# A nanobody against a glutaredoxin domain-containing protein

The target was a glutaredoxin domain-containing protein from Gammaproteobacteria.

Target sequence: MNIRKIKKYLLPTLLYGAVAYSLFFIYQDQIRVLTQEVSAREIDPQCDIIMYTTADCPYCKKAKKYLASQGAQWCEKDIEWSDEDMAMFRKLGGKGTPLTIIGNQVIGGYVKSRFDQALQQLK

Starting nanobody, numbered sequentially along its chain: QVQLVESGGGLVQPGGSLRLSCAASRSTLSSYIVGWYRQAPGKERESVASHTVSGKTYYADSVKGRFTISRDNAKNTVYLQMNSLKPEDTAVYYCTTRLPFDPDRSWGQGTQVTVSS

Predicted starting complex, target first:
């Protein structure tokens, strides 16, 4: 594959159209999430907090330990077993675990300050 | 891109055992979550067992304690040991793989398991 020829063909008007079309599909689920204000209860009506996890996930362990220390309860969604949970994880823009929804706040990874803020807003 | 070929299916009496094998080619299985699904006539395909990259295993409640998934990365092969078989285990069994954060699966062609008196 010739990189110079690829770059040359990236400039025509057809490229701009193809890029815009591709970006629409790539970001379509993320745009939906941002514009529709995704919440944990919309995904699972019994859950104020959802955590998408894998079995071998050190930051999932840290996040769960922290939530427990704050008296919070969460619904765990295992993406290694459940195809449905895997699909929703990707629809929410998940790229790694944990991916946590607290109320209407979607948090990638374990970020204590963001967990604190989201827990305070959960009402 | 991963090619999967199942074998070991057949007819067995209730209470019997079968061992399914799934040989992989065109890629090694070491980086994949591997699993077995099954589909009975007129029913949706359902997950039976899964074996993660790290070695954790998962089972559907209906087969737990009776079925064992394993893998041999050196032979690039996945196994499903099925013990104490019941008529409701009758189905086409499919070997499947995916990467840990990728919902897209590769599928084998399936092997028929029939449990009948």
């Amino acid at each position: 594959m010739n990189i110079r020829k690829i770059k040359k063909y990236l400039l025509p008007t057809l490229l701009y159209g193809a890029v815009a079309y591709s970006l629409f599909f790539i970001y379509q689920d993320q745009i939906r999430v941002l514009t529709q204000e995704v919440s944990a209860r919309e995904i699972d009506p019994q859950c104020d907090i959802i955590m998408y996890t894998t079995a071998d996930c050190p930051y999932c362990k840290k996040a769960k330990k922290y939530l427990a220390s704050q008296g919070a309860q969460w619904c765990e969604k295992d993406i290694e077993w459940s195809d449905e949970d895997m699909a929703m994880f990707r629809k929410l823009g998940g790229k790694g675990t944990p991916l946590t929804i607290i109320g209407n706040q979607v948090i990638g990874g374990y970020v204590k300050s963001r967990f604190d803020q989201a827990l305070q807003q959960l009402k | 891109q991963v090619q999967l070929v199942e074998s070991g299916g057949g007819l067995v009496q209730p209470g019997g055992s079968l061992r399914l094998s799934c040989a992989a080619s065109r890629s090694t299985l070491s980086s994949y979550i591997v699993g077995w699904y099954r589909q009975a006539p007129g029913k949706e395909r359902e997950s039976v067992a899964s074996h993660t990259v790290s070695g954790k295993t998962y089972y559907a409640d209906s087969v737990k304690g009776r079925f064992t998934i394993s893998r041999d990365n050196a032979k690039n092969t996945v196994y499903l040991q099925m013990n104490s078989l019941k008529p409701e285990d009758t189905a086409v069994y499919y070997c499947t793989t995916r990467l840990p954060f990728d919902p897209d699966r590769s599928w084998g062609q399936g092997t028929q398991v029939t449990v009948s008196s």

None of these binders was made or assayed, and all structures and binding effects are predictions.

## The CDR3 loop

The first mutant carried p.Arg98Lys and p.Phe101Leu, both in the binder's CDR3, and was dropped, being predicted to bind worse than the starting design. Arg98 had hydrogen-bonded to the backbone of target Ile79 and rested against Met86. Phe101 had nestled among target Thr54, Ile79, Phe89 and Gly96, with a backbone hydrogen bond to Arg90. Both replacements made only glancing contacts, suggesting that preserving charge and hydrophobicity was not enough without the right shape.

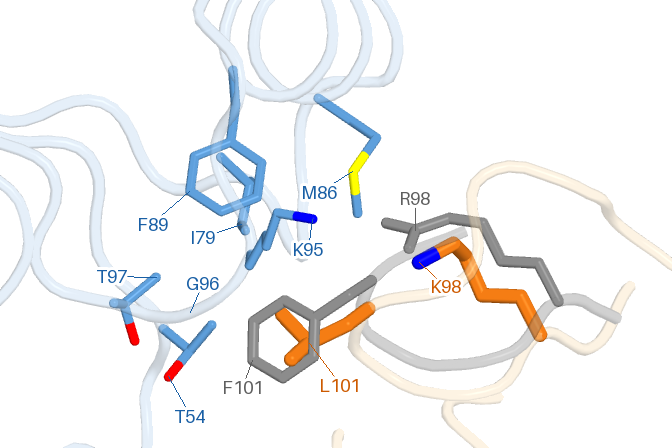
The p.Arg98Lys and p.Phe101Leu swaps near target Ile79, Met86 and Phe89, with old side chains gray, new ones orange and target residues blue. Throughout, dashed lines are the polar contacts of just the one model drawn; the text goes by what most predictions agree on, which may be fewer bonds.

The predicted effect of p.Arg98Thr with p.Phe101Gln was to weaken binding greatly. The complex could not be modelled reliably, so the new contacts were unknown. Threonine lacks arginine's reach, and polar glutamine was probably a poor substitute for a ring lying against target Ile79 and Phe89.

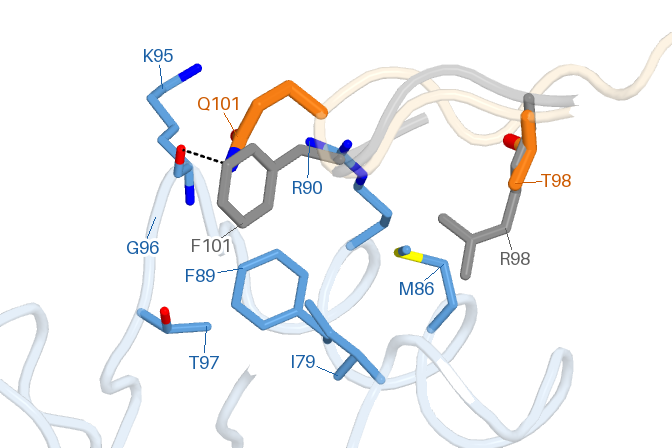
The p.Arg98Thr and p.Phe101Gln swaps near target Ile79, Met86 and Phe89.

The p.Phe101Glu, p.Arg105Ala mutant was computed to engage the target far less strongly than the running best, and had no dependable placement. It put a charge at a largely nonpolar site and removed the salt bridge from binder Arg105 to target Asp83. Either could have been costly.

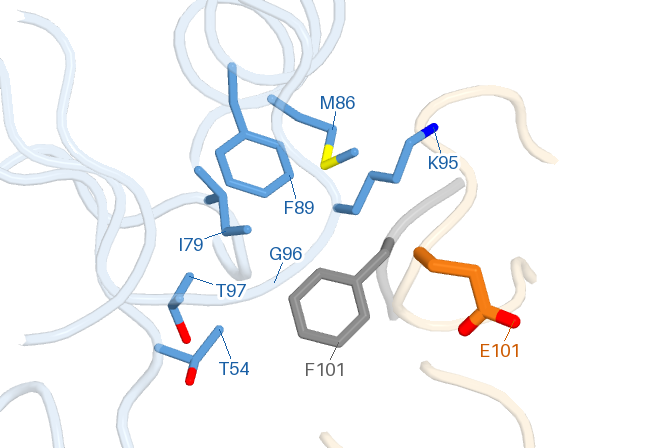
The p.Phe101Glu swap, laid onto the earlier pose, near target Thr54, Ile79 and Phe89.

## Across the CDR loops

Combining p.Ser50Trp in CDR2 with p.Arg98Trp and p.Pro103Glu gave a mutant to discard, with far worse predicted binding and an unresolved interface. Binder Ser50 had lain against target Trp81, and Pro103 against target Met86 and Arg90. The tryptophans may have crowded the site, while glutamate brought negative charge toward an already acidic surface.

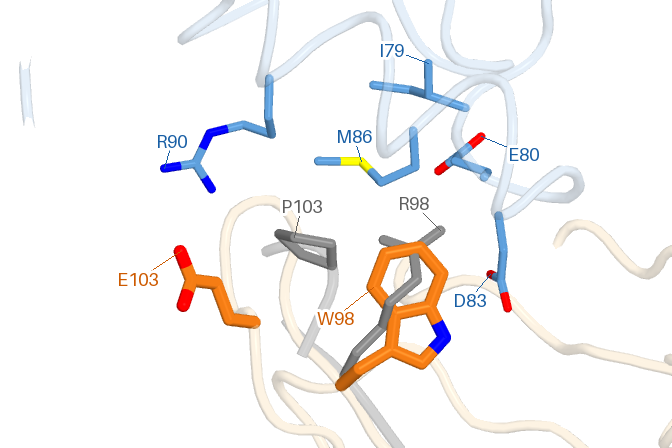
The p.Arg98Trp and p.Pro103Glu swaps, laid onto the earlier pose, near target Ile79, Asp83 and Met86.

Together, p.Thr52Lys, p.Arg98Leu and p.Pro103Asp sharply weakened modelled binding, and no credible complex emerged. Binder Thr52 had touched target Glu80, where lysine might seem welcome. Any benefit may have been outweighed by losing the Arg98 hydrogen bond and setting aspartate beside target Met86.

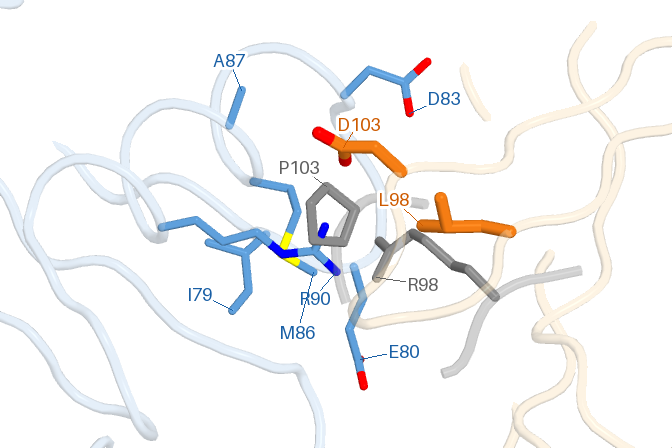
The p.Arg98Leu and p.Pro103Asp swaps near target Ile79, Asp83 and Met86.

With p.Ile33Met in CDR1 and p.Arg98Ala, the binder was expected to engage far less strongly than the running best. Its placement was uncertain. Methionine might have preserved the contact of Ile33 with target Glu80, but alanine could not supply arginine's side-chain hydrogen bond.

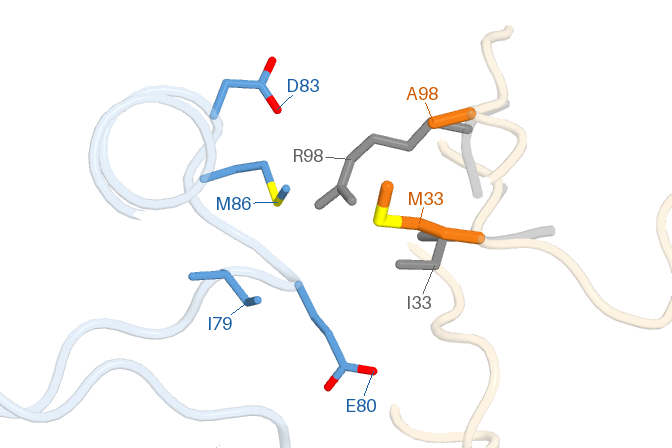
The p.Ile33Met and p.Arg98Ala swaps, laid onto the earlier pose, near target Ile79, Glu80 and Met86.

The p.Thr52Ile, p.Lys56Arg, p.Pro100Phe mutant was set aside as a far poorer predicted binder. In CDR2, Thr52 had met target Glu80 and Lys56 had met target Ala55, whereas Pro100 in CDR3 had no lasting contact. Without a trustworthy model, these modest contacts did not explain the loss, though proline may have supported the loop's shape.

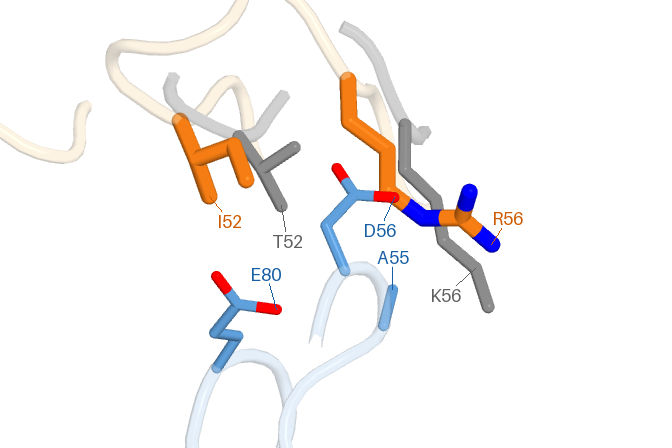
The p.Thr52Ile and p.Lys56Arg swaps near target Ala55, Asp56 and Glu80.

What p.Ile33His and p.Tyr58Asp did to predicted binding was weaken it severely, leaving no clear bound arrangement. Tyr58 in CDR2 had hydrogen-bonded to target Asp78 and Glu80 and leaned on Trp81. Aspartate gave up the ring and was probably repelled by those carboxylates.

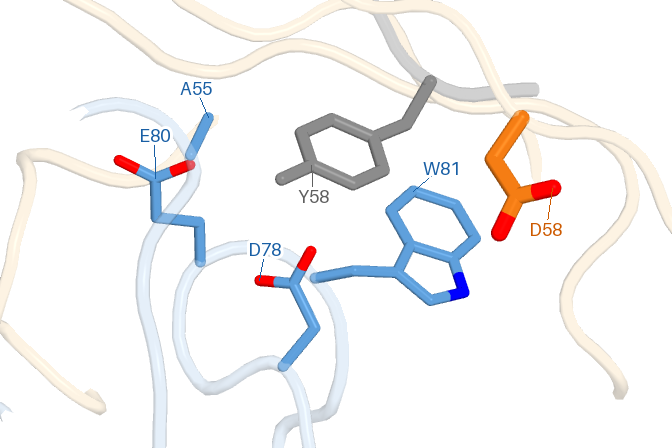
The p.Tyr58Asp swap near target Asp78, Glu80 and Trp81.

The p.Phe101Tyr, p.Arg105Trp mutant was predicted to hold the target far less strongly than the running best, and could not be positioned reliably. Tyrosine kept the ring but added a hydroxyl that may have been hard to bury. Tryptophan could not replace the salt bridge to target Asp83.

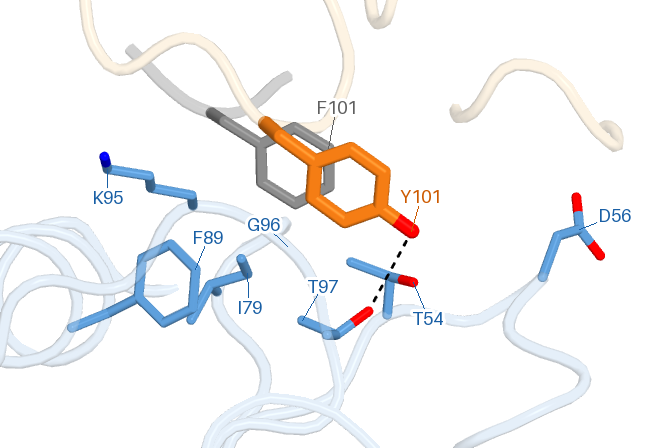
The p.Phe101Tyr swap near target Thr54, Ile79 and Phe89.

The mutant bearing p.Arg98Phe and p.Asp102Tyr was dropped, with much worse computed binding and no settled geometry. Binder Asp102 had only grazed target Met86 and Arg90. Losing the charge and hydrogen bond of binder Arg98 was the readier explanation, although tyrosine might also have disturbed CDR3.

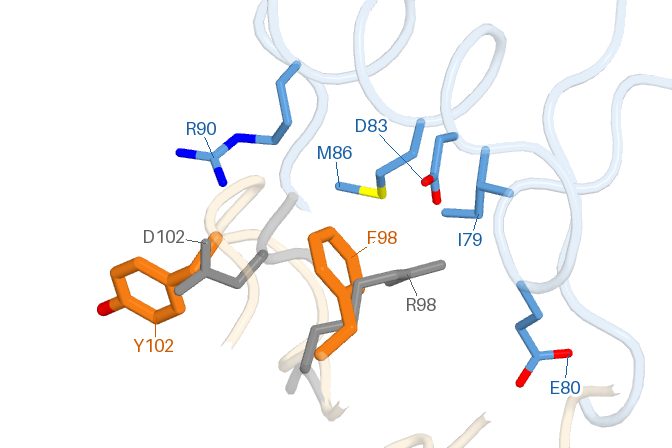
The p.Arg98Phe and p.Asp102Tyr swaps, laid onto the earlier pose, near target Ile79, Met86 and Arg90.

## Around target Glu80

The predicted effect of p.Ile33Leu with p.Thr52Pro was to strengthen binding, and this mutant replaced the starting design as the running best. Both new residues lay against target Glu80, as their predecessors had. Elsewhere, binder Phe101 exchanged contact with target Thr54 for Lys95. A subtle change in seating was possible, but the contacts offered no clear explanation.

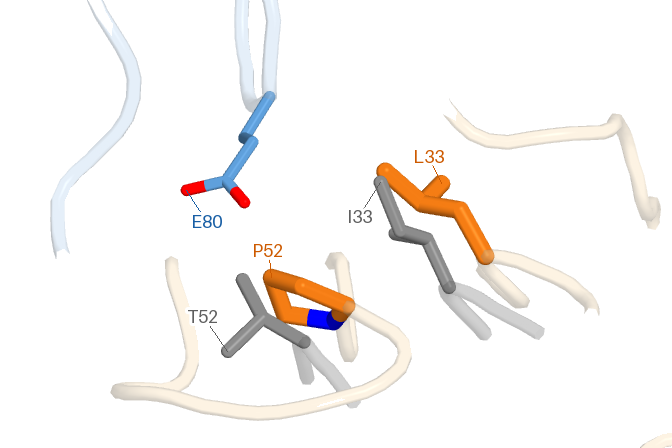
The p.Ile33Leu and p.Thr52Pro swaps beside target Glu80.

Adding p.Pro52Tyr and p.Ser54Tyr gave a binder computed to engage far less strongly than the running best. Binder Ser54 had only brushed target Asp56 and Glu80. No convincing complex was found, perhaps because two large rings did not fit where proline and serine had been.

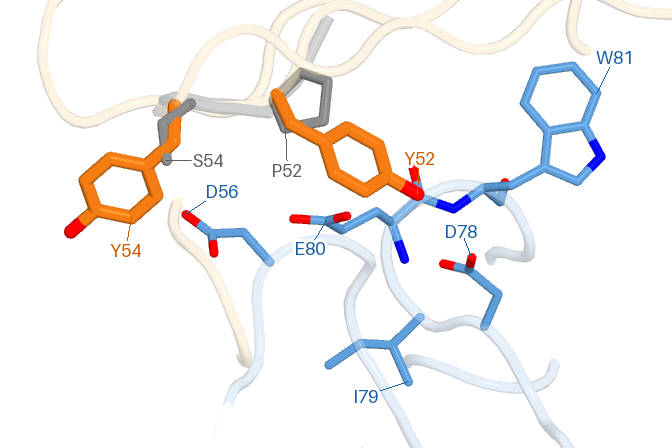
The p.Pro52Tyr and p.Ser54Tyr swaps, laid onto the earlier pose, near target Asp56, Asp78 and Glu80.

The p.Pro52Thr, p.Pro103Val mutant was rejected for worse predicted binding. The restored threonine still met target Glu80, and valine still met target Met86 and Arg90. However, binder Ser50 lost a hydrogen bond to the target's Glu80 backbone, and Phe101 lost its packing against target Lys95. The cost may therefore have been indirect, through loop geometry.

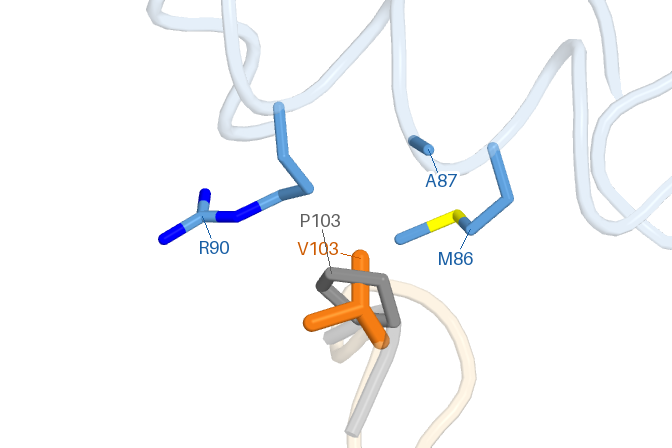
The p.Pro103Val swap near target Met86, Ala87 and Arg90.

## CDR2 and target Asp78 and Trp81

Together, p.Ser50Val and p.Tyr58Arg strengthened modelled binding and were carried forward. Valine gave up serine's hydrogen bond but fitted against target Glu80 and Trp81. Arginine traded tyrosine's hydrogen bonds for a salt bridge to target Asp78 while staying against Trp81, plausibly a good match for an acidic patch beside an aromatic ring. Binder Ser54 and Phe101 gained contact with target Asp56 and Thr54, respectively, while binder Pro52 and Lys56 loosened theirs.

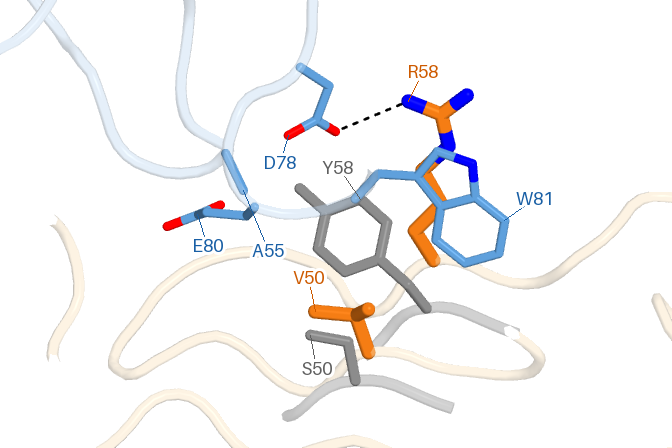
The p.Ser50Val and p.Tyr58Arg swaps near target Asp78, Glu80 and Trp81.

The p.Pro52Glu, p.Lys56Arg, p.Arg105Gly mutant was expected to engage far less strongly than the running best, and its interface remained undefined. Binder Pro52 and Lys56 had little contact left to lose. More likely causes were the new acid near target Glu80 and the missing salt bridge to target Asp83.

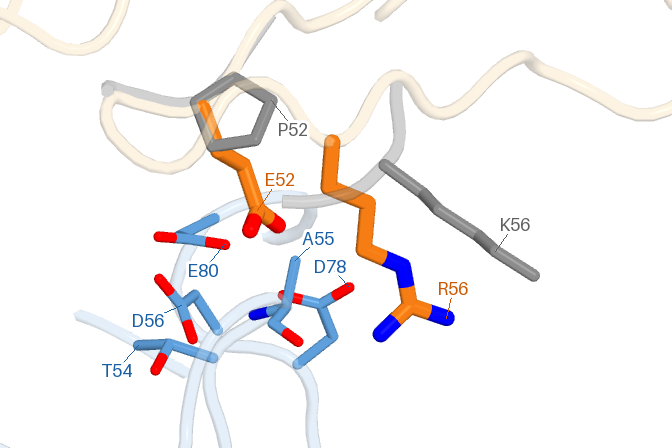
The p.Pro52Glu and p.Lys56Arg swaps, laid onto the earlier pose, near target Ala55, Asp78 and Glu80.

The mutant with p.Pro52Ala and p.Arg58Trp was not kept, as it was predicted to bind worse. Alanine only skimmed target Glu80. Tryptophan covered target Asp78, Glu80 and Trp81 but formed no salt bridge. Binder Lys56 regained target Ala55, yet Val50 lost target Glu80, Ala60 lost target Trp81, and Ser54 lost a hydrogen bond to target Asp56. The broad ring apparently did not compensate.

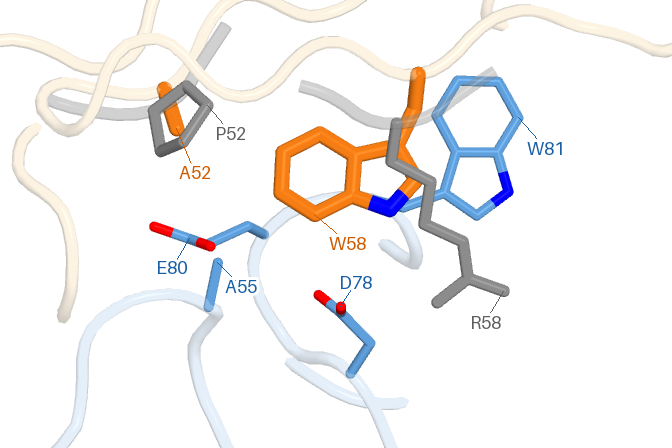
The p.Pro52Ala and p.Arg58Trp swaps near target Asp78, Glu80 and Trp81.

## The target's acidic patch and adjoining helix

What p.Pro52Arg, p.Tyr59Phe and p.Pro103Leu did to predicted binding was strengthen it, and all three entered the running best. Where proline had scarcely reached the target, Arg52 lay against Ala55 and Glu80 and formed salt bridges to Asp78 and Glu80. Leu103 sat on the target helix, keeping Met86 and meeting Ala87 instead of Arg90. Binder position 59 remained at the fringe of target Trp81.

Binder Lys56 also gained a salt bridge to target Asp56, though it approached the like charge of target Lys61, and Arg98 gained one to target Asp83. Framework Tyr37 lost its hydrogen bond to that aspartate, and Val50 its contact with target Glu80. Better charge pairing was a plausible cause of the gain, but no swap could be credited alone.

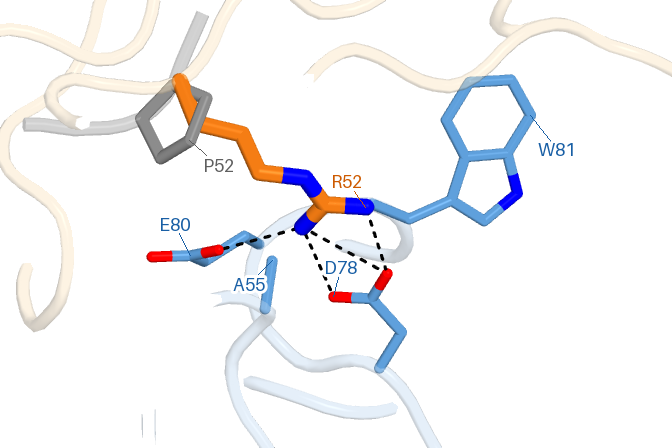
The p.Pro52Arg swap near target Ala55, Asp78 and Glu80.

With p.Arg58Tyr and p.Arg105Ser, the binder was computed to engage far less strongly than the running best, with no reliable bound structure. The swaps removed salt bridges to target Asp78 and Asp83. Tyr58 had been tolerated in earlier designs, which cast suspicion on the loss of Arg105, although the surrounding residues had since changed.

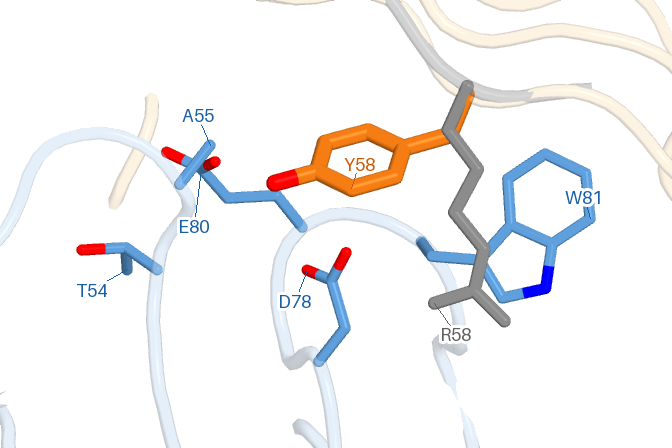
The p.Arg58Tyr swap, laid onto the earlier pose, near target Asp78, Glu80 and Trp81.

The p.Ser54Glu, p.Arg58Tyr, p.Leu103Asp mutant was discarded, its predicted binding far worse and its orientation uncertain. Glutamate replaced a serine touching target Asp56, tyrosine removed a positive partner for target Asp78, and aspartate replaced leucine against target Met86 and Ala87. Repulsion and lost nonpolar contact probably both contributed.

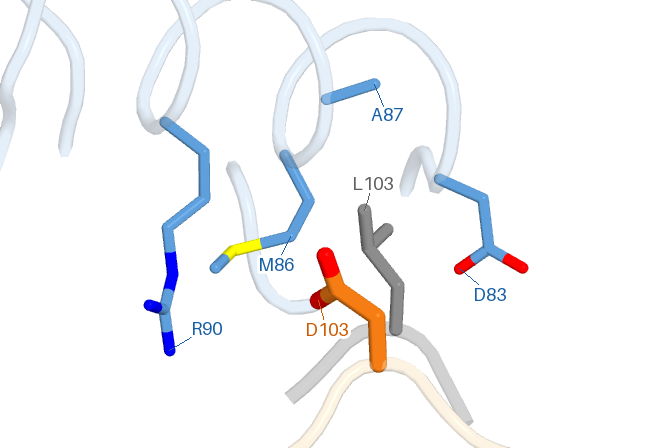
The p.Leu103Asp swap, laid onto the earlier pose, near target Asp83, Met86 and Ala87.

## The whole interface

The best design overall carried p.Ile33Leu, p.Ser50Val, p.Thr52Arg, p.Tyr58Arg, p.Tyr59Phe and p.Pro103Leu relative to the start. It was predicted to bind far better than the starting nanobody, through a confidently modelled interface.

Final sequence: QVQLVESGGGLVQPGGSLRLSCAASRSTLSSYLVGWYRQAPGKERESVAVHRVSGKTRFADSVKGRFTISRDNAKNTVYLQMNSLKPEDTAVYYCTTRLPFDLDRSWGQGTQVTVSS

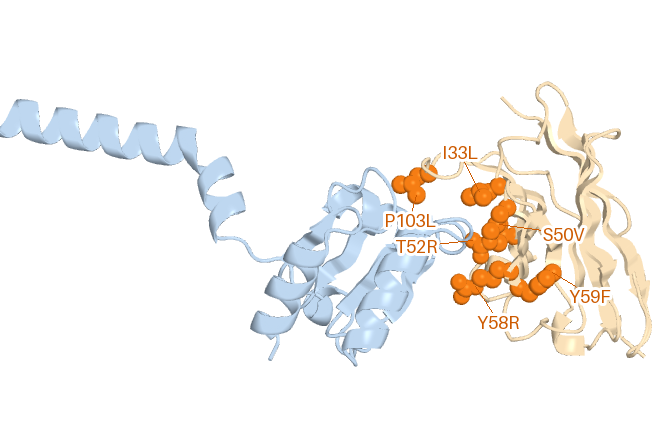
The final complex, with the target pale blue, the binder pale orange and side chains that differ from the start as orange spheres.

Because every mutant combined swaps, preferences at single positions remained inferences. Above all, the predictions favored positive side chains facing the target's acids: Arg52 toward Asp78 and Glu80, Arg58 toward Asp78, Lys56 toward Asp56, and Arg98 and Arg105 toward Asp83. Binder Arg98 also held the target's Ile79 backbone.

Around these charges, they favored fitted nonpolar contacts. Binder Phe101 lay by target Ile79 and Phe89, Leu103 on target Met86 and Ala87, and Leu33 along target Glu80. The binder's compact Ser47, Val50 and Ala60 accommodated target Trp81.

The predictions disfavored every mutant that replaced binder Arg98, Phe101 or Arg105, even conservatively. They also argued against acids at binder positions 52, 54, 58 and 103, and against bulky aromatic rings at 50, 52 and 54.